Client: The target is an HD domain-containing protein from Candidatus Saccharibacteria: METREKALMFFLEARNWPGFSVSWEKHSRNVAKIAEAVAMAVNKYQEEYLKLPSEINVDEAYAAGLLHDIGRTLEENPGLRHPIIGYEFLKSVGLEIPAQISMTHTYYDYHKIDRTEFWEEIDEASTKFTQDYMQTAELTDIDLLIQLADNMGHNSGIMTVSDRFCEILSRHRIRSATDHVRALYNLKQYFDKKAGINIYELFRDEIIRTTMIEPNGIMRERQQITDETEEKL

The starting nanobody, numbered sequentially along its chain, is: EVQLVESGGGLVQAGGSLRLSCAASGFVFSIFNFGWYRQAPGKQRVVVASISRDGSTDYANSVKGRFTISRDNAKNTVYLQMNSLKPEDTAVYYCARGLGPKSSLLLSWGQGTQVTVSS

Here is the predicted structure of the unmutated complex.
């Protein structure tokens, strides 16, 4: 079974699993879409302008994006354990690249960012497993691409890394926010250089549309004048 | 290396009790679901009981009220307390690590422990 087809099979099967949500489904589809488009743009630039071979397997990038958060569906409310759950499941079904990315997608710039608050959210065994894995992980361009795409894809649409990270900050306290933002901008610049364009150009209309949608709760709540309107959001 | 090692099987008279243990290692125990399965001579392996990571349990109808599955995350161990044993409970009992509903997405198995219930 081809990697893309196998990934889609498990993605659709996840609708039957305890942690399934429409938000997960929409987010994961947007991450896969971003990964595919950026991979194709990188390969086009390499082949047509630089006269070099294609660098990124597009089907693998798409599959990894689609499955990166599948650990959230296999169990209810796994929190920051979802990378491990997804890793173990994906390894068990022979999807080695998606399995690594299930572990790595959360931990961009792992060696330089203090994530003490992440370790406080999970048990010592899960922390040790994650730290041991990430200490020696050899990230590929697909790993980096999904790290970037995960920070552009939202259930409402496609965002800049700035808007996506601000949305995350509205829901979570992050001690090293400056380092996170710097790392995400570095990822964006890395792929801009590889693609020979500002990759936001690939998603111009989608980014504009998503920006025009009122976010779930935050801006809509500020616009609400009555208690009744606020309760609906 | 993932390991699930069952113990506590043996020979017991009908009406008796046994407690099976499954010692787990090589993975993060607390985030997975577990189940006990059994295989009688000449039959297919079937689920007996399951326990999710949040402690929720499910039982095959043939053992409800007699068997109790439990887990101890501090000891990385799954248990099956078997009471009021009947000759038809005779089987090899397997511990399994899984995910999803009723631990049905199976990732790994133990080697099994024999339970024999004499009349």
């Amino acid at each position: 079974m081809e990697t893309r087809e196998k990934a889609l099979m498990f993605f659709l099967e996840a609708r039957n699993w305890p942690g399934f949500s429409v938000s997960w489904e929409k987010h994961s589809r947007n991450v896969a879409k971003i990964a595919e488009a950026v991979a194709m743009a990188v390969n086009k630039y390499q082949e047509e302008y630089l006269k070099l071979p294609s660098e990124i397997n597009v089907d693998e990038a798409y599959a990894a994006g689609l499955l990166h958060d599948i650990g959230r569906t296999l169990e209810e409310n796994p929190g920051l354990r979802h990378p491990i759950i997804g890793y173990e499941f994906l390894k068990s079904v022979g999807l080695e690249i998606p399995a690594q990315i299930s572990m790595t997608h959360t931990y961009y710039d792992y060696h330089k960012i203090d994530r003490t608050e992440f370790w406080e959210e999970i048990d010592e065994a899960s922390t040790k497993f994650t730290q041991d894995y990430m200490q020696t992980a050899e990230l590929t361009d697909i790993d980096l691409l999904i790290q970037l795409a995960d920070n552009m894809g939202h259930n409402s649409g496609i965002m800049t890394v700035s808007d996506r990270f601000c949305e995350i900050l509205s829901r979570h306290r992050i001690r090293s926010a400056t380092d996170h933002v710097r790392a995400l901008y570095n990822l964006k610049q890395y792929f801009d250089k590889k693609a020979g364009i500002n990759i936001y150009e690939l998603f111009r209309d989608e980014i504009i549309r998503t920006t025009m949608i009122e976010p779930n709760g935050i801006m809509r709540e500020r616009q609400q004048i009555t208690d009744e309107t606020e309760e609906k959001l | 290396e993932v390991q699930l090692v069952e113990s506590g099987g043996g020979l017991v008279q009908a009406g008796g009790s046994l407690r099976l243990s499954c010692a787990a290692s090589g993975f993060v125990f607390s985030i997975f679901n577990f189940g006990w399965y059994r295989q009688a001579p000449g039959k297919q392996r079937v689920v007996v009981a399951s326990i999710s990571r949040d402690g929720s349990t499910d039982y095959a109808n043939s053992v409800k009220g007699r068997f109790t599955i439990s887990r101890d995350n501090a000891k990385n161990t799954v248990y099956l307390q078997m009471n009021s044993l009947k000759p038809e409970d005779t089987a090899v009992y397997y511990c399994a690590r899984g995910l999803g509903p009723k631990s049905s997405l199976l990732l790994s198995w133990g080697q099994g422990t024999q339970v024999t219930v004499s009349s």

Consultant: All the structures and binding outcomes we discuss are computed predictions, not measurements.

Client: What is your verdict on V28Q/R97Y/L107K: a help, a hindrance, or neither for binding?

Consultant: A large hindrance, by prediction. In the starting binder, Val28 rests against the target's Ile84, Ala125, Ser126 and Phe129, Arg97 forms a salt bridge with target Glu88, and Leu107 grazes target Glu88, Phe89 and Ser92. The variant cannot be placed reliably. Losing the charge pair and putting polar glutamine on a largely hydrophobic patch are plausible costs, but their effects can't be separated. The starting design remains the parent sequence.

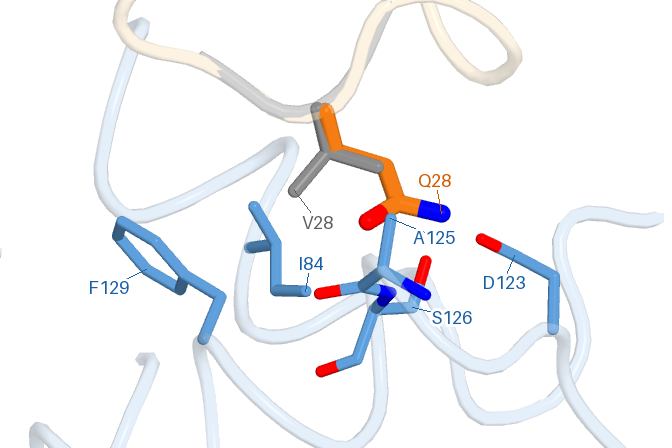
V28Q laid onto the parent pose, with the old side chain gray, the new one orange, and target Ile84, Ala125, Ser126 and Phe129 blue. Dashes in these pictures mark polar contacts in a single prediction; the text goes by what most predictions agree on, which may be fewer bonds.

Client: Categorise F32N/R53Y/L99I: affinity-enhancing, affinity-reducing, or affinity-neutral.

Consultant: Predicted to be strongly affinity-reducing. The parent's Phe32 lies against target Glu88, its Arg53 touches target Glu75 and hydrogen-bonds to the backbone of Glu76, and its Leu99 nestles among target Leu74, Glu75 and Ile85. No dependable binding arrangement emerges for the variant. It removes a ring at 32, removes a charge at 53 and moves a branch closer to the backbone at 99, any of which might spoil the fit. The parent sequence stays.

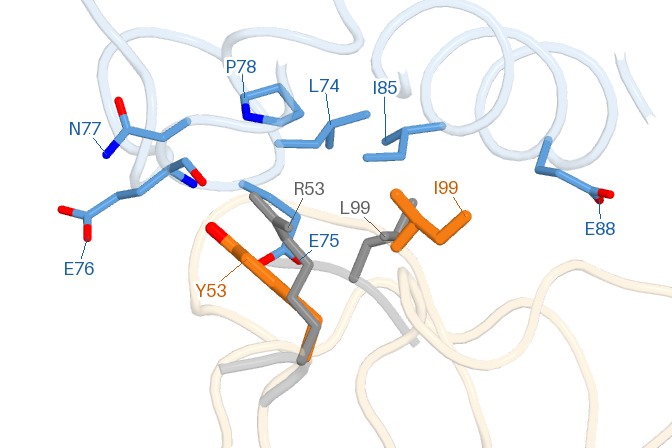
L99I/R53Y laid onto the parent pose, near target Leu74, Glu75, Glu76 and Ile85.

Client: Is the nanobody a worse binder after I31V/N33R/L99F than the parent sequence is?

Consultant: No, it is predicted to bind better. Binder Val31 keeps isoleucine's contacts with target Arg81, Ile84 and Ile85, and binder Phe99 keeps leucine's with target Leu74, Glu75 and Ile85. At binder position 33, asparagine's hydrogen bond to target Glu75 gives way to a glancing touch from arginine. The larger ring at 99 may fill its partly hydrophobic site more fully, though no mutation can take the credit alone. All three enter the parent sequence.

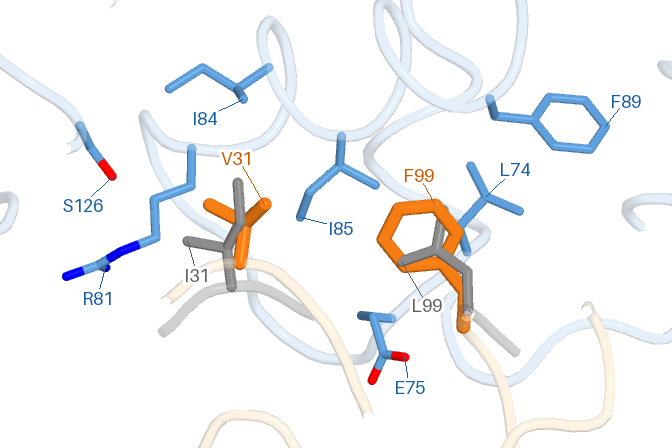
L99F/I31V beside target Leu74, Glu75, Arg81, Ile84 and Ile85.

Client: Is the L105V variant going to bind the target worse?

Consultant: No, about equally, according to the prediction. Leu105, in the binder's CDR3 loop, contacts target Trp17 and Leu74, whereas valine contacts Trp17 and Phe89. Trading one hydrophobic neighbour for another looks like an even exchange in this setting. The parent sequence keeps leucine.

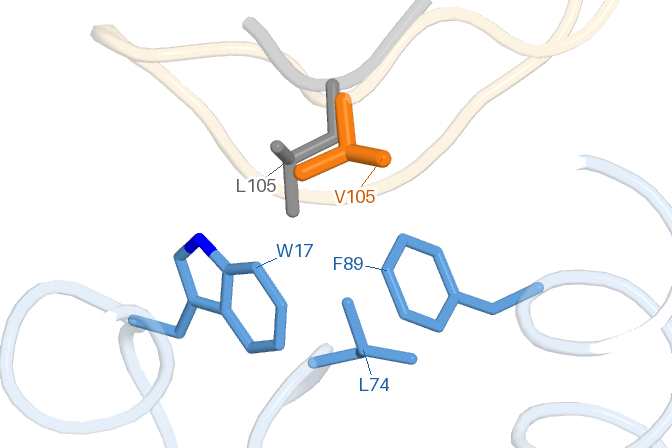
L105V with target Trp17, Leu74 and Phe89.

Client: Does the G98I variant represent an improvement in binding?

Consultant: No, a large predicted regression. Binder Gly98 only brushes target Glu75, and isoleucine finds no lasting contact. The losses appear elsewhere in CDR3: Phe99 comes away from target Glu75, Gly100 loses its backbone hydrogen bond to that residue, and Leu107 leaves target Ser92. I infer that glycine permits a loop shape that a bulky, branched residue disturbs. Gly98 is retained.

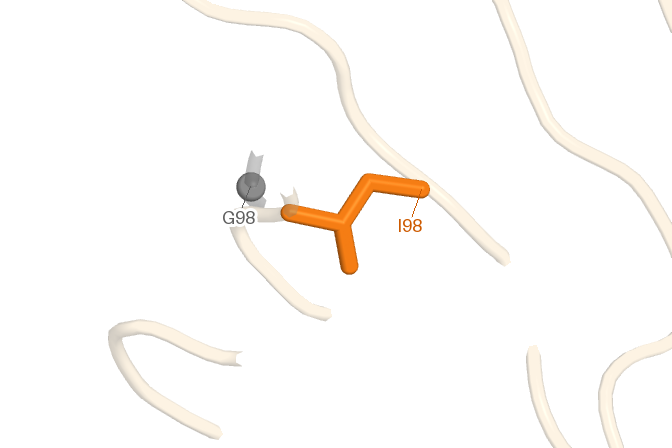
G98I, with no target residue close enough to be drawn.

Client: Would you call F32H a help, a hindrance, or neither?

Consultant: A help to predicted binding. Both rings at this CDR1 position lean on target Glu88. Nearby, binder Val28 gains a backbone hydrogen bond to Glu88 while losing touch with target Ala125, and binder Arg53 loses its hydrogen bond to the backbone of target Glu76. A smaller, polar ring may suit the acidic neighbour better and let the loop settle against it. His32 joins the parent sequence.

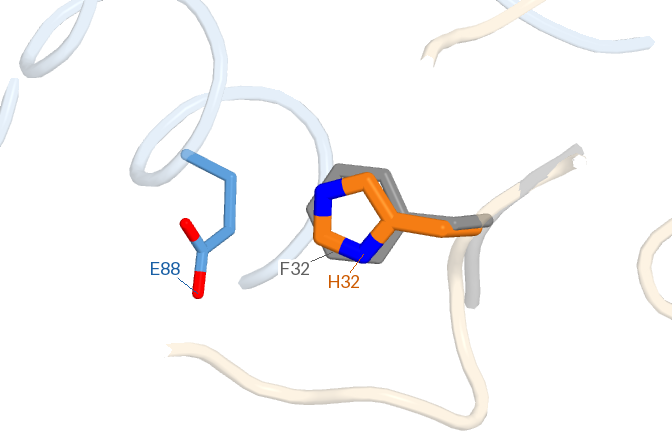
F32H next to target Glu88.

Client: How would you categorise the effect of F27R/V28Y/F99K on affinity?

Consultant: Sharply affinity-reducing, as modelled. The parent's Phe99 sits among target Leu74, Glu75, Ile85, Glu88 and Phe89. Its Val28 meets target Ile84 and Phe129 and hydrogen-bonds through its backbone to Glu88, which binder Phe27 merely skims. The variant has no trustworthy placement, so explanations are tentative. Lysine may replace the ring at 99 poorly despite the nearby glutamates, and tyrosine may crowd valine's site. None of these mutations is kept.

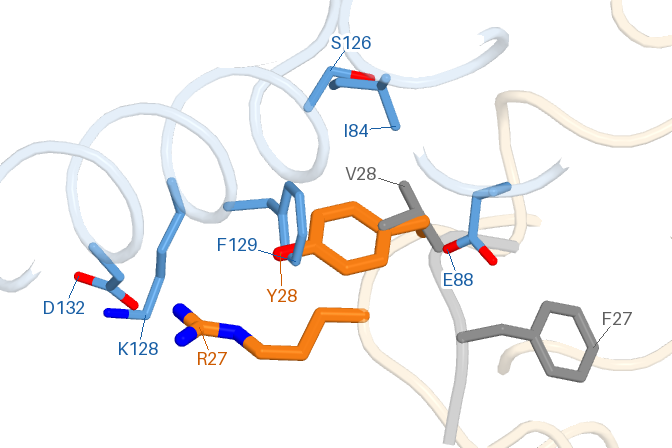
V28Y/F27R laid onto the parent pose, near target Ile84, Glu88, Ser126 and Phe129.

Client: Does S30D/V31I/R53K make a worse binder than the parent sequence?

Consultant: Yes, it is expected to bind worse. Binder Ser30 hydrogen-bonds to target Asp123 and Ser126, whereas aspartate puts a negative charge beside the negative Asp123. Binder Ile31 holds onto target Ile84 and Ile85 but lacks valine's contact with Arg81. Binder Arg53 hydrogen-bonds to the backbone of target Asn77 and lies against Arg81 despite their like charges, while lysine just grazes target Glu75 and Glu76. Binder Leu107 gains contact with target Glu88, but Val28 loses its backbone bond there. Repulsion and lost hydrogen bonds could both contribute. The parent sequence stands.

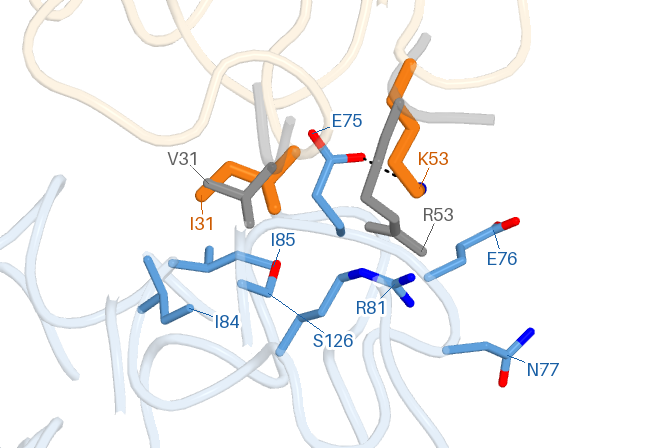
V31I/R53K with target Glu75, Glu76, Asn77, Arg81, Ile84 and Ile85.

Client: Will the F27N/S30D/L105K variant bind the target worse?

Consultant: Yes, far worse in the prediction, with no reliable docked arrangement. It replaces binder Ser30, the hydrogen-bonding partner of target Asp123 and Ser126, with a potentially repelled acid. It also puts a charge where binder Leu105 meets target Trp17, and removes the binder's Phe27 ring near target Glu88. Any of these could hurt, and none is carried forward.

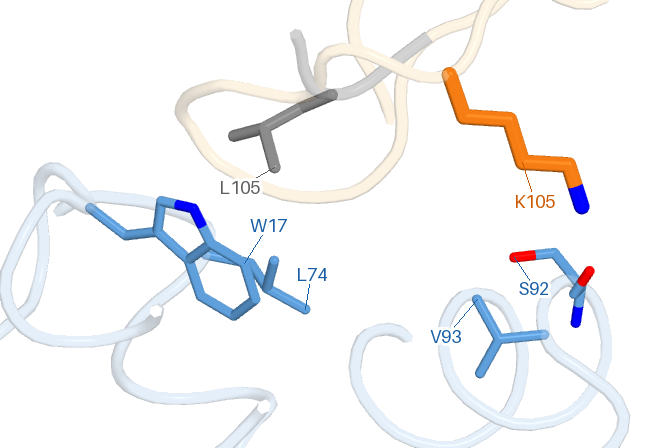
L105K laid onto the parent pose, near target Trp17, Leu74, Ser92 and Val93.

Client: Is F27Y an improvement in binding?

Consultant: No, it is computed to be a major regression. Tyrosine adds only a hydroxyl, and either ring scarcely reaches target Glu88. Binder Val28 loses its backbone hydrogen bond to Glu88, while binder Arg53 regains one to the backbone of target Glu76. The hydroxyl might disturb the shape of CDR1, but the contacts don't explain so large a drop. Phe27 stays.

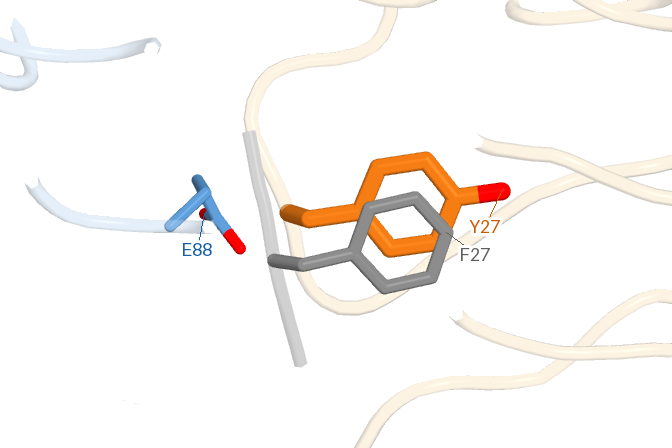
F27Y beside target Glu88.

Client: What is your verdict on L105V in the current parent sequence: help, hindrance, or neither?

Consultant: A predicted help. Here the binder's Leu105 contacts only target Trp17, while valine reaches Trp17, Leu74 and Phe89 together. Binder Arg33 also settles against target Glu75 and forms a salt bridge, and binder Val28 comes to rest on target Glu88. This parent differs only by F32H from the one in which L105V makes little difference, so valine's benefit appears to depend on His32, in another loop. Val105 is adopted.

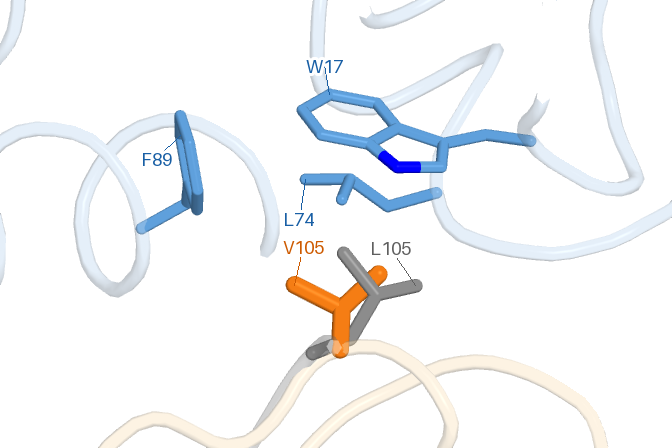
L105V among target Trp17, Leu74 and Phe89.

Client: Is D54G affinity-enhancing, affinity-reducing, or affinity-neutral?

Consultant: Affinity-reducing, by prediction. Neither aspartate nor glycine at this CDR2 position makes a persistent contact with the target, although binder Val28 loses its packing against target Glu88. Glycine might loosen the loop, but the local contacts offer no explanation. The parent sequence keeps Asp54.

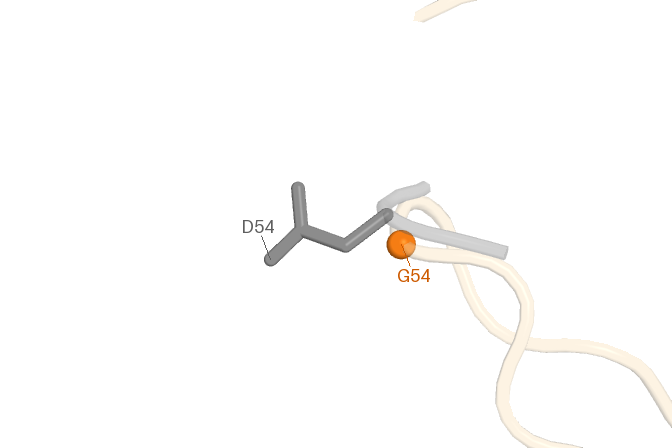
D54G, with no target residue near enough to be shown.

Client: Is the nanobody a worse binder after G100Y?

Consultant: Yes, it is predicted to bind much worse. Binder Gly100 uses its backbone to hydrogen-bond with the backbone of target Leu74 and with Glu75. With tyrosine there, no convincing pose emerges. Such a close backbone approach probably leaves little room for a large side chain, or needs a conformation that glycine adopts most easily. The mutation is dropped.

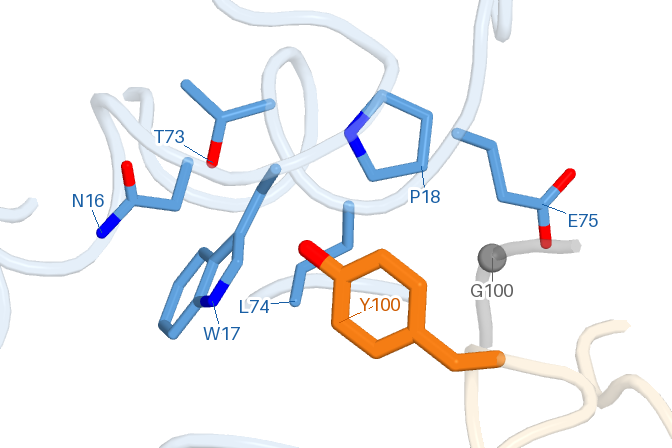
G100Y with target Trp17, Pro18, Leu74 and Glu75.

Client: And is the G100L variant going to bind worse?

Consultant: Yes, far worse, as modelled. The nanobody shifts, and its Leu100 lies against target Glu88, Lys91 and Ser92 in place of glycine's hydrogen bonds to Leu74 and Glu75. Binder Phe99 picks up target Phe89, but binder Arg33 loses its packing and salt bridge with Glu75, and binder Val28 no longer rests on Glu88. As with tyrosine, the original site seems unable to accommodate the bulk. Gly100 remains.

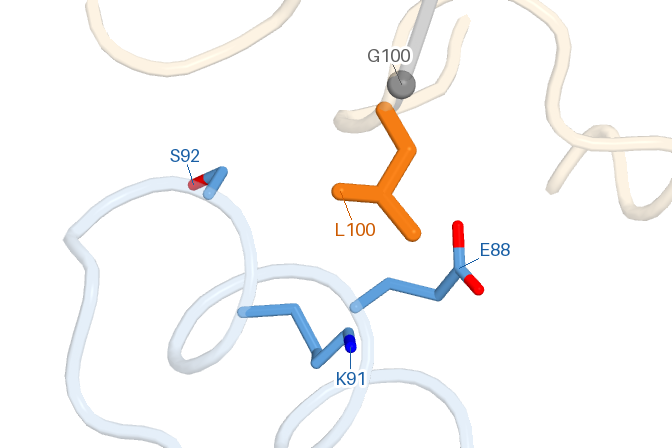
G100L with the old binder laid onto the new pose, beside target Glu88, Lys91 and Ser92.

Client: Does F27Y/R53Y/G100W represent an improvement?

Consultant: No, a severe regression is predicted, and the variant has no credible placement. Tryptophan puts a still larger group where binder Gly100 bonds to target Leu74 and Glu75. F27Y, at the fringe of target Glu88, is already unfavourable alone. R53Y removes a like charge beside target Arg81, but also replaces a side chain that rests against it, and its own effect is unknown. The parent sequence is unchanged.

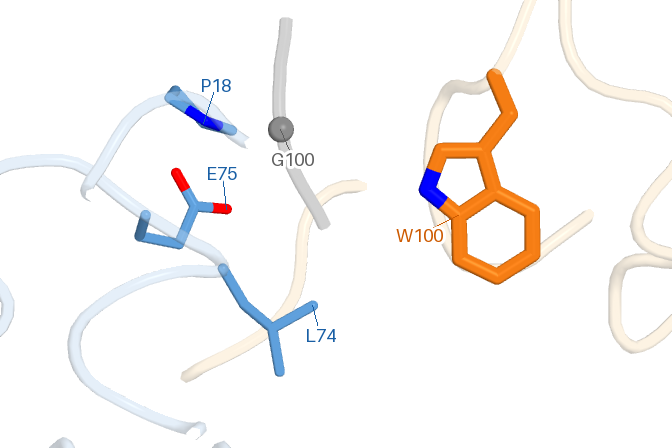
G100W laid onto the parent pose, near target Pro18, Leu74 and Glu75.

Client: Which design comes out best overall?

Consultant: The one carrying I31V/F32H/N33R/L99F/L105V, which is predicted to bind far better than the start and has a confidently modelled interface: EVQLVESGGGLVQAGGSLRLSCAASGFVFSVHRFGWYRQAPGKQRVVVASISRDGSTDYANSVKGRFTISRDNAKNTVYLQMNSLKPEDTAVYYCARGFGPKSSVLLSWGQGTQVTVSS

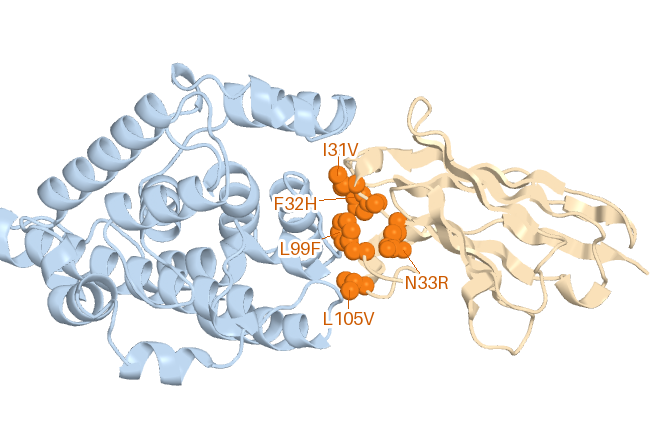
The whole final complex, with the target pale blue, the binder pale orange, and side chains that differ from the start as orange spheres.

Client: What does this target want from a binder?

Consultant: The predictions favour hydrophobic contacts from CDR1 and CDR3, supported by polar partners for the target's acids. In CDR1, compact Val28 and Val31 cover the patch around target Ile84, Ile85 and Phe129. In CDR3, Phe99 covers target Leu74 and Ile85, Pro101 meets target Pro18, Val105 reaches target Trp17, Leu74 and Phe89, and Leu107 lies along target Glu88, Phe89 and Ser92.

Among the target's acids, Glu75 pairs with binder Arg33, and Asp123 takes a hydrogen bond from binder Ser30. Target Glu88 pairs with binder Arg97, bonds to the backbone of Val28, and appears to prefer histidine to phenylalanine at binder position 32.

The predictions also favour keeping the binder's Gly98 and Gly100 free of bulk, and retaining Phe27 and Asp54 even though they make little or no target contact. Charges at binder positions 99 and 105, an acid at 30 and larger residues at 28 look best avoided, although that evidence comes only from combined mutations.